The target is Immunity protein 26 of a polymorphic toxin system from Alphaproteobacteria.

Target sequence: MSDEKTRRKRISLNEGDLFELVVPDGRLGYGIIVKRGILKNGGAPYIAIFGSVHAGRPDPNWVVRDDVALAGWTLDSLFYHGHWNVIARSLPLPSIPFPNFKVEQDGRIYVTDVTGAFVGEASQAEIELLDYQFSRTPLLFQDAFEALHGFQTWNQTHDKLTPAYSKVRATRLGQ

Starting minibinder: SNIYVAEALVEGDDPKEKAKEYYKEYYGDEYDDKKYKVEAEFIKDVEFNGIKYYLFRVRLVKID

Predicted structure:
């Protein structure tokens, strides 16, 4: 019943901010802001979510050593509404693969890196493999995390959030 | 030609317009309504932690 008093305010999201989320049985998950978003407050960040759930709040310095289960560009809506909460700042970032993306410009397809910087014209293999850059709702990350822990079914859209998916897309192809 | 695609999560009245404004704010100084328009497509209702949200797919579309 306290849910209707959930926060509705913009918060600053900076690299190294550790955030907390809750799964349906009340256990805790953690993620970290890996890249600040392009907005002034960092509101469209690149995040990583660590794979473990915890019965109580762990030491932040230990949680950031966990394996990363999910990563990608998102939006700040669950932060704004108070469902995801920053609980610590300035923590070290995990080492994760960053995917390339594709963009269409003037009838041609180009490869960009994770930041949107142009790398070169896309090969046919890259056109078929790479996604257009897409900032997904944080609810998709929440759903994927819940699916990892058996609270709902994993589906194809969750695959795009995995480090393995990103790793395949991290290098140029078709030279 | 699309530059970026995002999924906007909004609540309350007039959610399509809120989704468009949410996305324009995230685009910051790069948004120019003389060159681009924001399109928002409703995807679904979502209830999360007792609050009803509306999920939209949003994108910039070049006018020319």
């Amino acid at each position: 019943m306290s849910d209707e008093k959930t926060r509705r305010k913009r918060i600053s999201l900076n690299e190294g901010d550790l955030f907390e989320l809750v799964v349906p049985d009340g256990r805790l998950g953690y993620g970290i802001i890996v890249k600040r978003g392009i907005l002034k407050n960092g509101g469209a960040p690149y995040i990583a979510i660590f794979g473990s759930v915890h019965a109580g709040r762990p030491d932040p310095n230990w949680v950031v050593r966990d394996d990363v289960a999910l990563a990608g560009w998102t939006l700040d809506s669950l932060f704004y509404h108070g469902h995801w909460n920053v609980i610590a700042r300035s923590l070290p970032l995990p080492s994760i693969p960053f995917p390339n993306f594709k963009v269409e410009q003037d009838g041609r397809i180009y490869v960009t890196d994770v930041t949107g910087a142009f790398v070169g014209e896309a090969s046919q293999a890259e056109i078929e493999l790479l996604d257009y850059q897409f900032s997904r709702t944080p609810l998709l990350f929440q759903d994927a995390f819940e699916a990892l822990h058996g609270f709902q079914t994993w589906n194809q859209t969750h695959d795009k959030l995995t480090p393995a998916y990103s790793k395949v897309r991290a290098t140029r192809l078709g030279q | 030609s699309n530059i970026y695609v995002a999924e906007a999560l909004v609540e309350g009245d007039d959610p399509k317009e809120k989704a468009k404004e949410y996305y324009k704010e995230y685009y910051g100084d790069e948004y120019d309504d003389k060159k681009y328009k924001v399109e928002a497509e409703f995807i679904k209702d979502v209830e999360f932690n007792g609050i009803k949200y509306y999920l939209f797919r949003v994108r910039l579309v070049k006018i020319d």

All structures and binding effects described here were computed, not measured.

The first step made the replacements Val5Pro/Ile51His in the binder. Val5 lay in a loop against the target's Phe134, while Ile51, on strand 3, grazed target Thr6 and His83. The pair scored far above the start and became the running best. Pro5 kept the Phe134 contact and added a backbone hydrogen bond with target Ser135, while His51 only brushed His83. Proline may have stiffened the loop for backbone pairing, though neither replacement was tried alone.

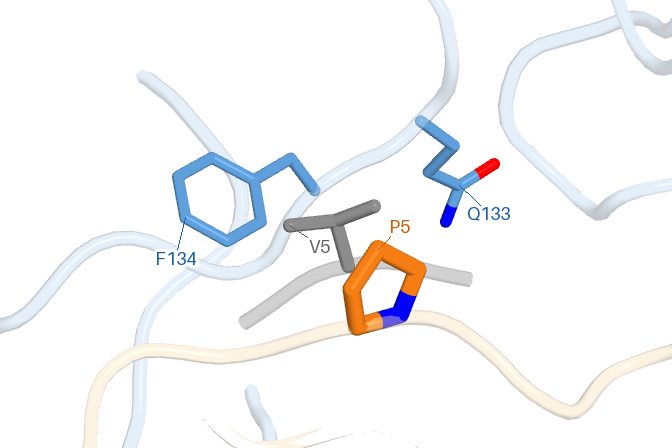
Val5Pro beside target Gln133 and Phe134, with the old side chain gray, the new one orange and target residues blue. Only one of the repeated predictions is pictured each time, with dashes for its possible hydrogen bonds; the text follows the consensus of the predictions, so the two can differ.

Next came Tyr26Leu/Phe48Arg. Tyr26, on the helix, touched target Leu39, Gly43, Ala44 and Leu75, and Phe48, on strand 2, sat among target Leu78, His83, Leu139 and Gln142. Binding was predicted to weaken greatly. Leu26 lost Ala44 and Leu75, and Arg48 kept only Leu139 while forming salt bridges with target Asp143 and Glu146. These apparently could not repay the lost hydrophobic packing.

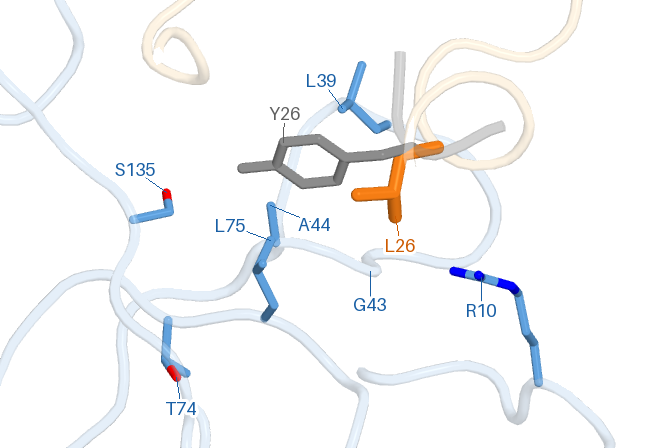
Tyr26Leu near target Leu39, Gly43, Ala44 and Leu75.

Tyr4Ile/Glu7Asp/Leu9Asp altered strand 1 and the preceding loop. Tyr4 touched target Gln133, Glu7 ran along target Phe134 to Thr137 with hydrogen bonds to their backbone, and Leu9 made a backbone hydrogen bond to target His81. The variant scored far below the running best and could not be placed reliably. Aspartate may be too short to stand in for Glu7.

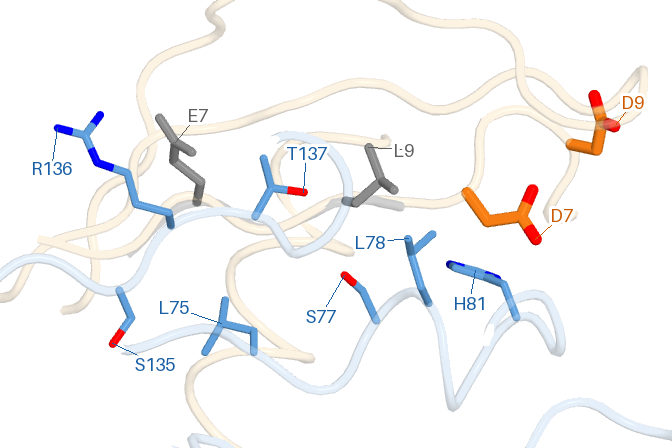
Glu7Asp/Leu9Asp overlaid on the earlier pose, near target His81, Ser135 and Thr137.

Leu9Tyr/Asn49Tyr changed Leu9, beside target His81, and a loop asparagine hydrogen-bonded to target His83. This design was predicted to bind far more weakly. Its placement was uncertain, so crowding by the two rings is only a guess.

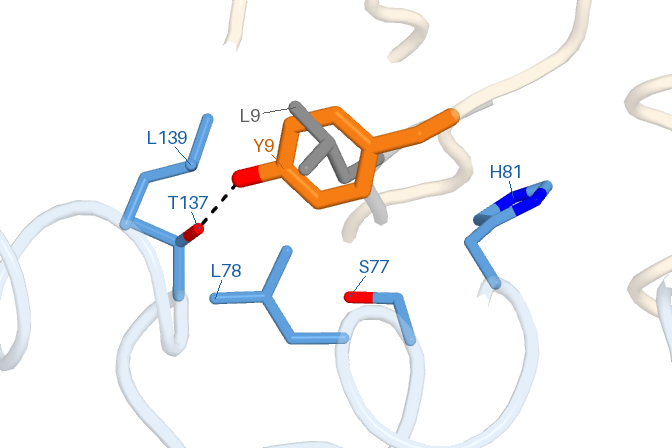
Leu9Tyr near target Ser77, Leu78, His81 and Leu139.

In Asn2Leu/Tyr26Asn, the outgoing loop asparagine touched target Ile38, and the tyrosine covered the target's Leu39 and Leu75 patch. The result scored below the running best. Leu2 found no lasting partner, and Asn26 traded the patch for target Arg10 and Lys40. A small polar side chain probably suits that nonpolar surface poorly.

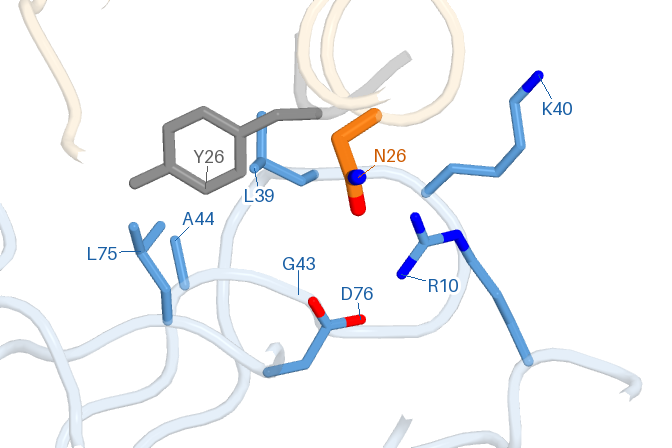
Tyr26Asn with target Arg10, Leu39, Lys40 and Leu75.

Leu9Phe/Tyr22Val/Arg57Leu followed. Leu9 adjoined target His81, helical Tyr22 hydrogen-bonded to target Asp76 and Ser77, and Arg57 on strand 3 leaned on target Phe134. The trio was predicted to weaken binding sharply, and no dependable complex emerged. Valine's inability to make the tyrosine's hydrogen bonds is one plausible cause.

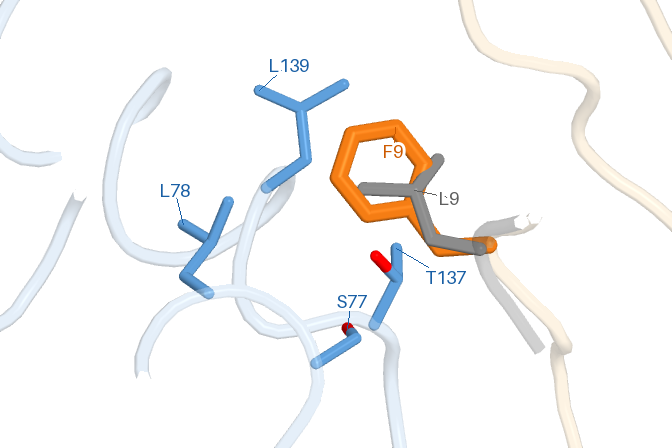
Leu9Phe among target Ser77, Leu78, Thr137 and Leu139.

Tyr26Ile/Tyr27Phe replaced neighboring helix residues that both touched target Leu39, with Tyr26 also reaching Gly43, Ala44 and Leu75. It scored above the running best and was carried forward. Ile26 held on to Gly43 and Leu75, Phe27 kept Leu39, and binder Tyr4, Ala6 and Tyr22 gained contacts. Shedding two hydroxyls may have suited this nonpolar patch.

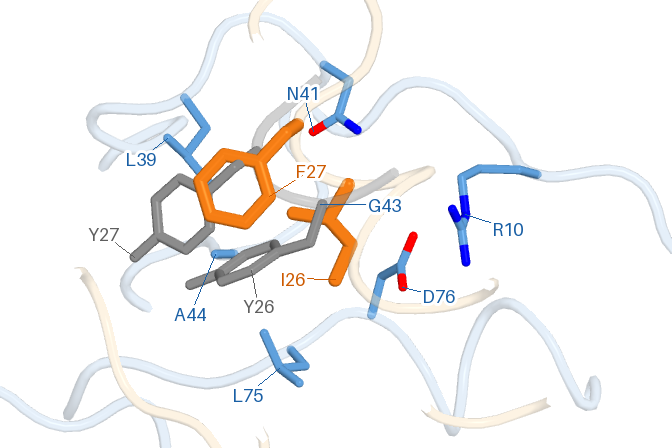
Tyr26Ile/Tyr27Phe facing target Leu39, Gly43 and Leu75.

The next step was Glu11Leu/Phe27Tyr/Val46Ile. Loop residue Glu11 formed a salt bridge with target Arg8, Phe27 touched target Leu39, and Val46 on strand 2 met target Leu139. Predicted binding was much weaker. There was no trustworthy pose to inspect, but leucine cannot form the salt bridge, which may have contributed.

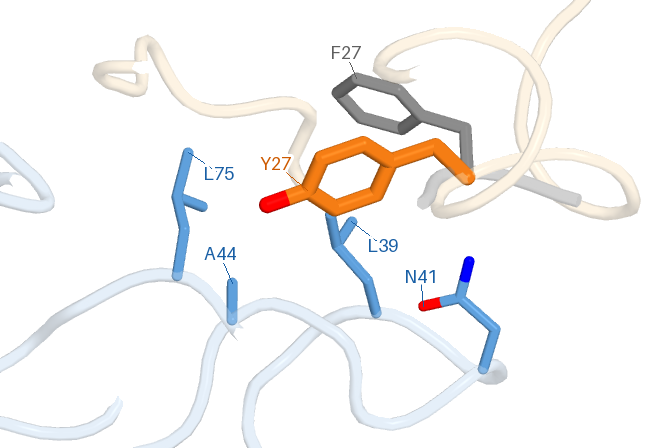
Phe27Tyr overlaid on the earlier pose, near target Leu39, Asn41 and Leu75.

Asp29Glu/Tyr31Ile/Leu60Ala changed helix, loop and strand 3 positions, none in steady contact with the target. The variant was predicted to bind more tightly and became the running best. The new residues also stayed off the interface, while binder Tyr4 exchanged target Ile38 for Phe134. The contacts do not clearly explain the gain.

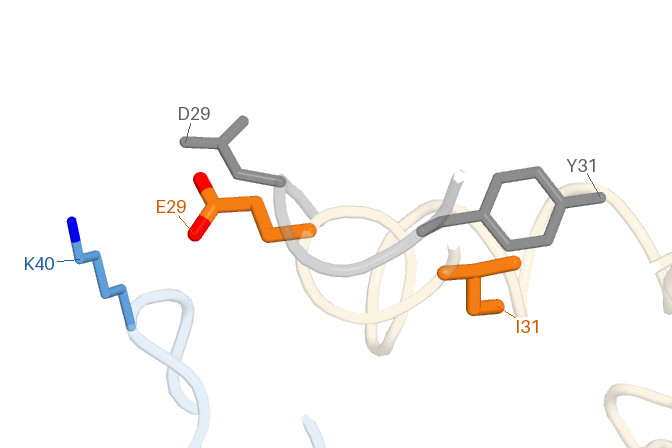
Asp29Glu/Tyr31Ile near target Lys40, with the old binder overlaid on the new pose.

Before Tyr4Asn/Glu11Val/Val58Ala, Tyr4 lay across target Gln133, Phe134 and Ser135, Glu11 paired with target Arg8, and Val58 on strand 3 had no regular target partner. The step was predicted to weaken binding. Asn4 reached only Gln133, and Val11 touched target His81 but lacked the salt bridge. Either loss could account for the drop.

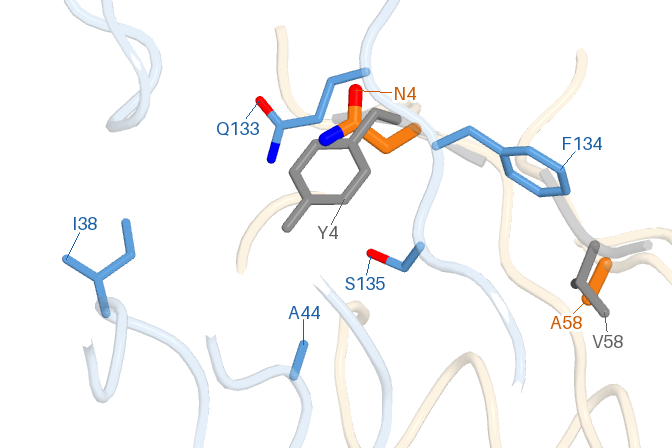
Tyr4Asn/Val58Ala with target Ile38, Gln133, Phe134 and Ser135.

Asp13Trp/Tyr22Phe involved a loop residue off the interface and the tyrosine bonded to target Asp76 and Ser77. It scored far below the running best, without a convincing pose. The missing hydroxyl is a natural suspect, though the bulky tryptophan could also be responsible.

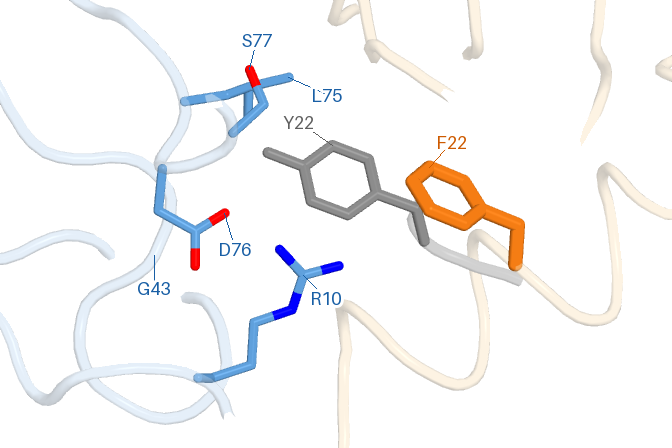
Tyr22Phe beside target Arg10, Leu75, Asp76 and Ser77.

Glu7Met/Tyr53Phe addressed two hydrogen-bonding residues: Glu7 reached the backbone of target Thr137, and Tyr53 on strand 3 reached target His83. The design was predicted to bind far more weakly. Its position was unresolved, perhaps because neither new side chain could supply those bonds.

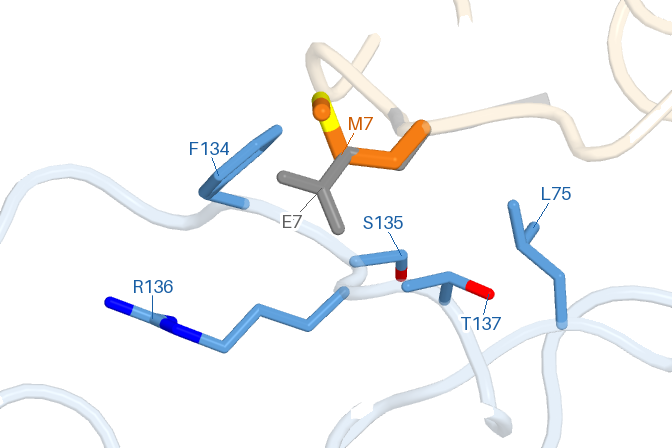
Glu7Met overlaid on the earlier pose, along target Phe134 to Thr137.

Glu11Tyr/Phe48Ile exchanged the partner of target Arg8 and the ring nestled by target Leu78 and Gln142. This pair scored far below the running best. Tyr11 lost the salt bridge, and Ile48 retained only target His83 and Leu139, suggesting that it filled the site less well than phenylalanine.

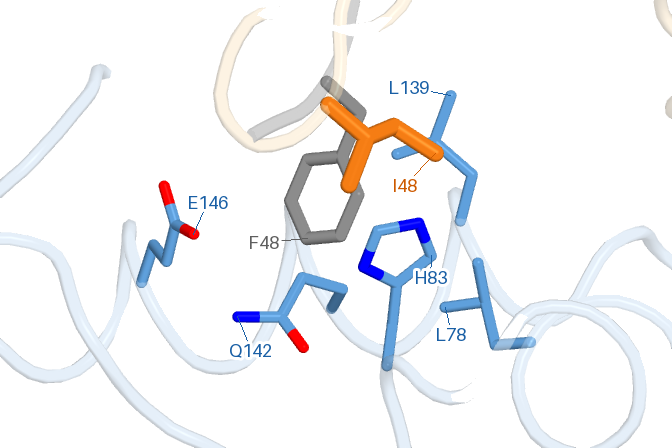
Phe48Ile among target Leu78, His83, Leu139 and Gln142.

Pro5Leu/Lys18Tyr replaced the proline beside target Phe134 and Ser135 and a helix lysine with no stable target contact. It was predicted to weaken binding greatly and gave no reliable arrangement. A floppier loop is one possible reason.

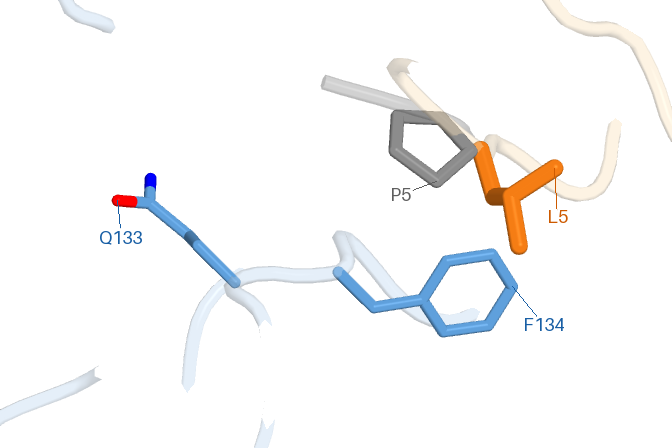
Pro5Leu next to target Gln133 and Phe134.

With Tyr4Ile/Leu9Lys/Lys18Phe, the affected contacts were Tyr4's with target Gln133 to Ser135 and Leu9's with target His81, as Lys18 had none that persisted. The variant scored far below the running best. It could not be positioned with confidence, leaving the cause open.

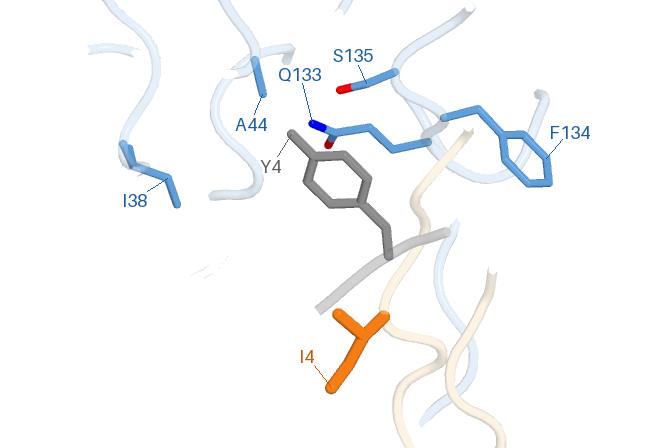
Tyr4Ile near target Ile38, Gln133, Phe134 and Ser135.

Glu29Ala/Val46Leu changed a helix residue off the interface and the valine against target Leu139. It scored about level with the running best, which was retained. Leu46 still touched Leu139 and Ala29 stayed clear, so both positions seem to allow some latitude.

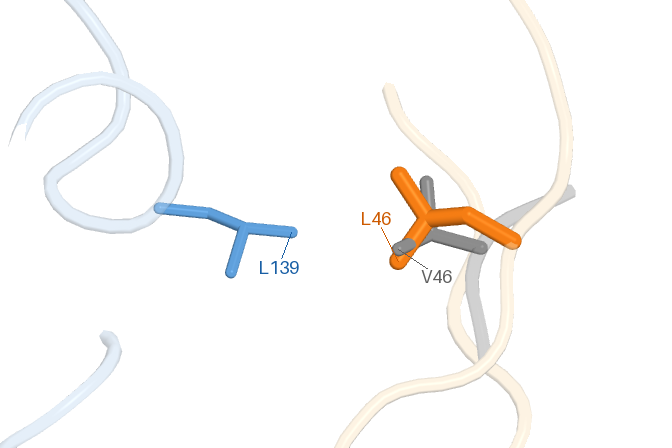
Val46Leu against target Leu139.

In Pro5Glu/Glu7Val/Glu25Met, the first two residues had paired with the backbone of target Ser135, and helical Glu25 had formed a salt bridge with target Arg10. Much weaker binding was predicted. Glu5 kept only target Phe134, Val7 kept only target Thr137, and Met25 met Arg10 without a charge. The lost backbone pairing and salt bridge could both have mattered.

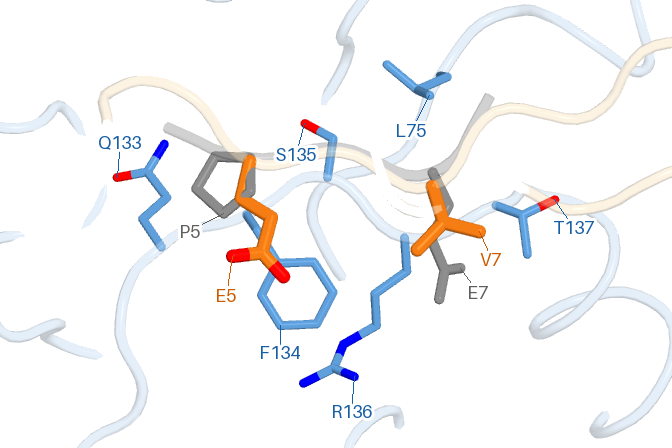
Pro5Glu/Glu7Val along target Gln133 to Thr137.

Glu7Gln/Glu11Tyr neutralized the glutamates that met target Thr137 and Arg8. It scored far below the running best. Gln7 preserved its predecessor's contacts, but Tyr11 touched target Glu4 and His81 with no salt bridge, and the binder shifted. That points toward position 11, although the charge at position 7 may also count.

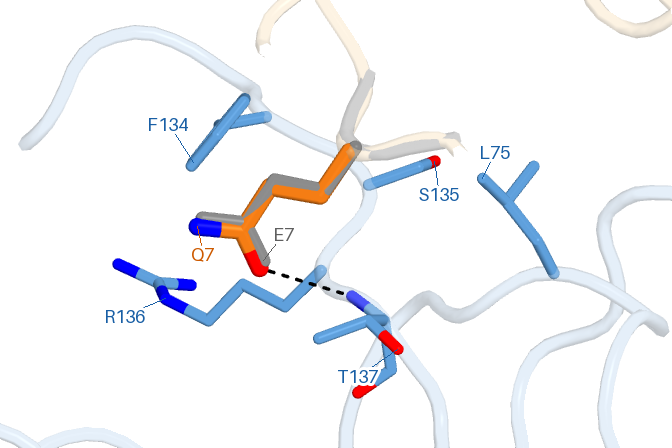
Glu7Gln beside target Phe134, Ser135, Arg136 and Thr137.

The overall best design carried Val5Pro/Tyr26Ile/Tyr27Phe/Asp29Glu/Tyr31Ile/Ile51His/Leu60Ala. It scored far above the start, with a confidently predicted interface.

Final sequence: SNIYPAEALVEGDDPKEKAKEYYKEIFGEEIDDKKYKVEAEFIKDVEFNGHKYYLFRVRAVKID

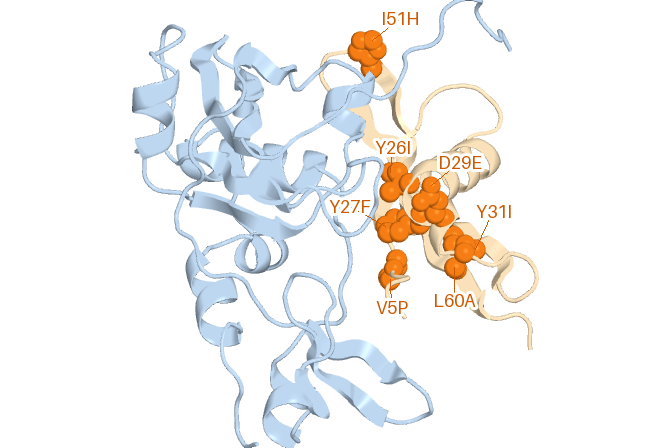
The whole final complex, with the target pale blue, the binder pale orange and side chains that differ from the start as orange spheres.

Because replacements always came in groups, preferences at single positions remain inferences. The predictions favor a binder that follows the target's Gln133 to Thr137 loop, with an aromatic ring at position 4, proline at 5 and glutamate at 7, the latter two pairing with the backbone of target Ser135. On the binder's helix, they favor Tyr22 for hydrogen bonds to target Asp76 and Ser77, and nonpolar Ile26 and Phe27 near target Gly43 and Leu39.

They also favor binder Phe48 against target Leu78 and Leu139, valine or leucine at 46, and hydrogen-bonding Asn49 and Tyr53 around target His83. Acidic residues at binder positions 11 and 25 complement target Arg8 and Arg10. The changes to avoid, judging by the designs that scored lower, are removing those charges or hydrogen-bonding groups, giving up the rings at 4 and 48, and putting charged or aromatic residues in place of Leu9.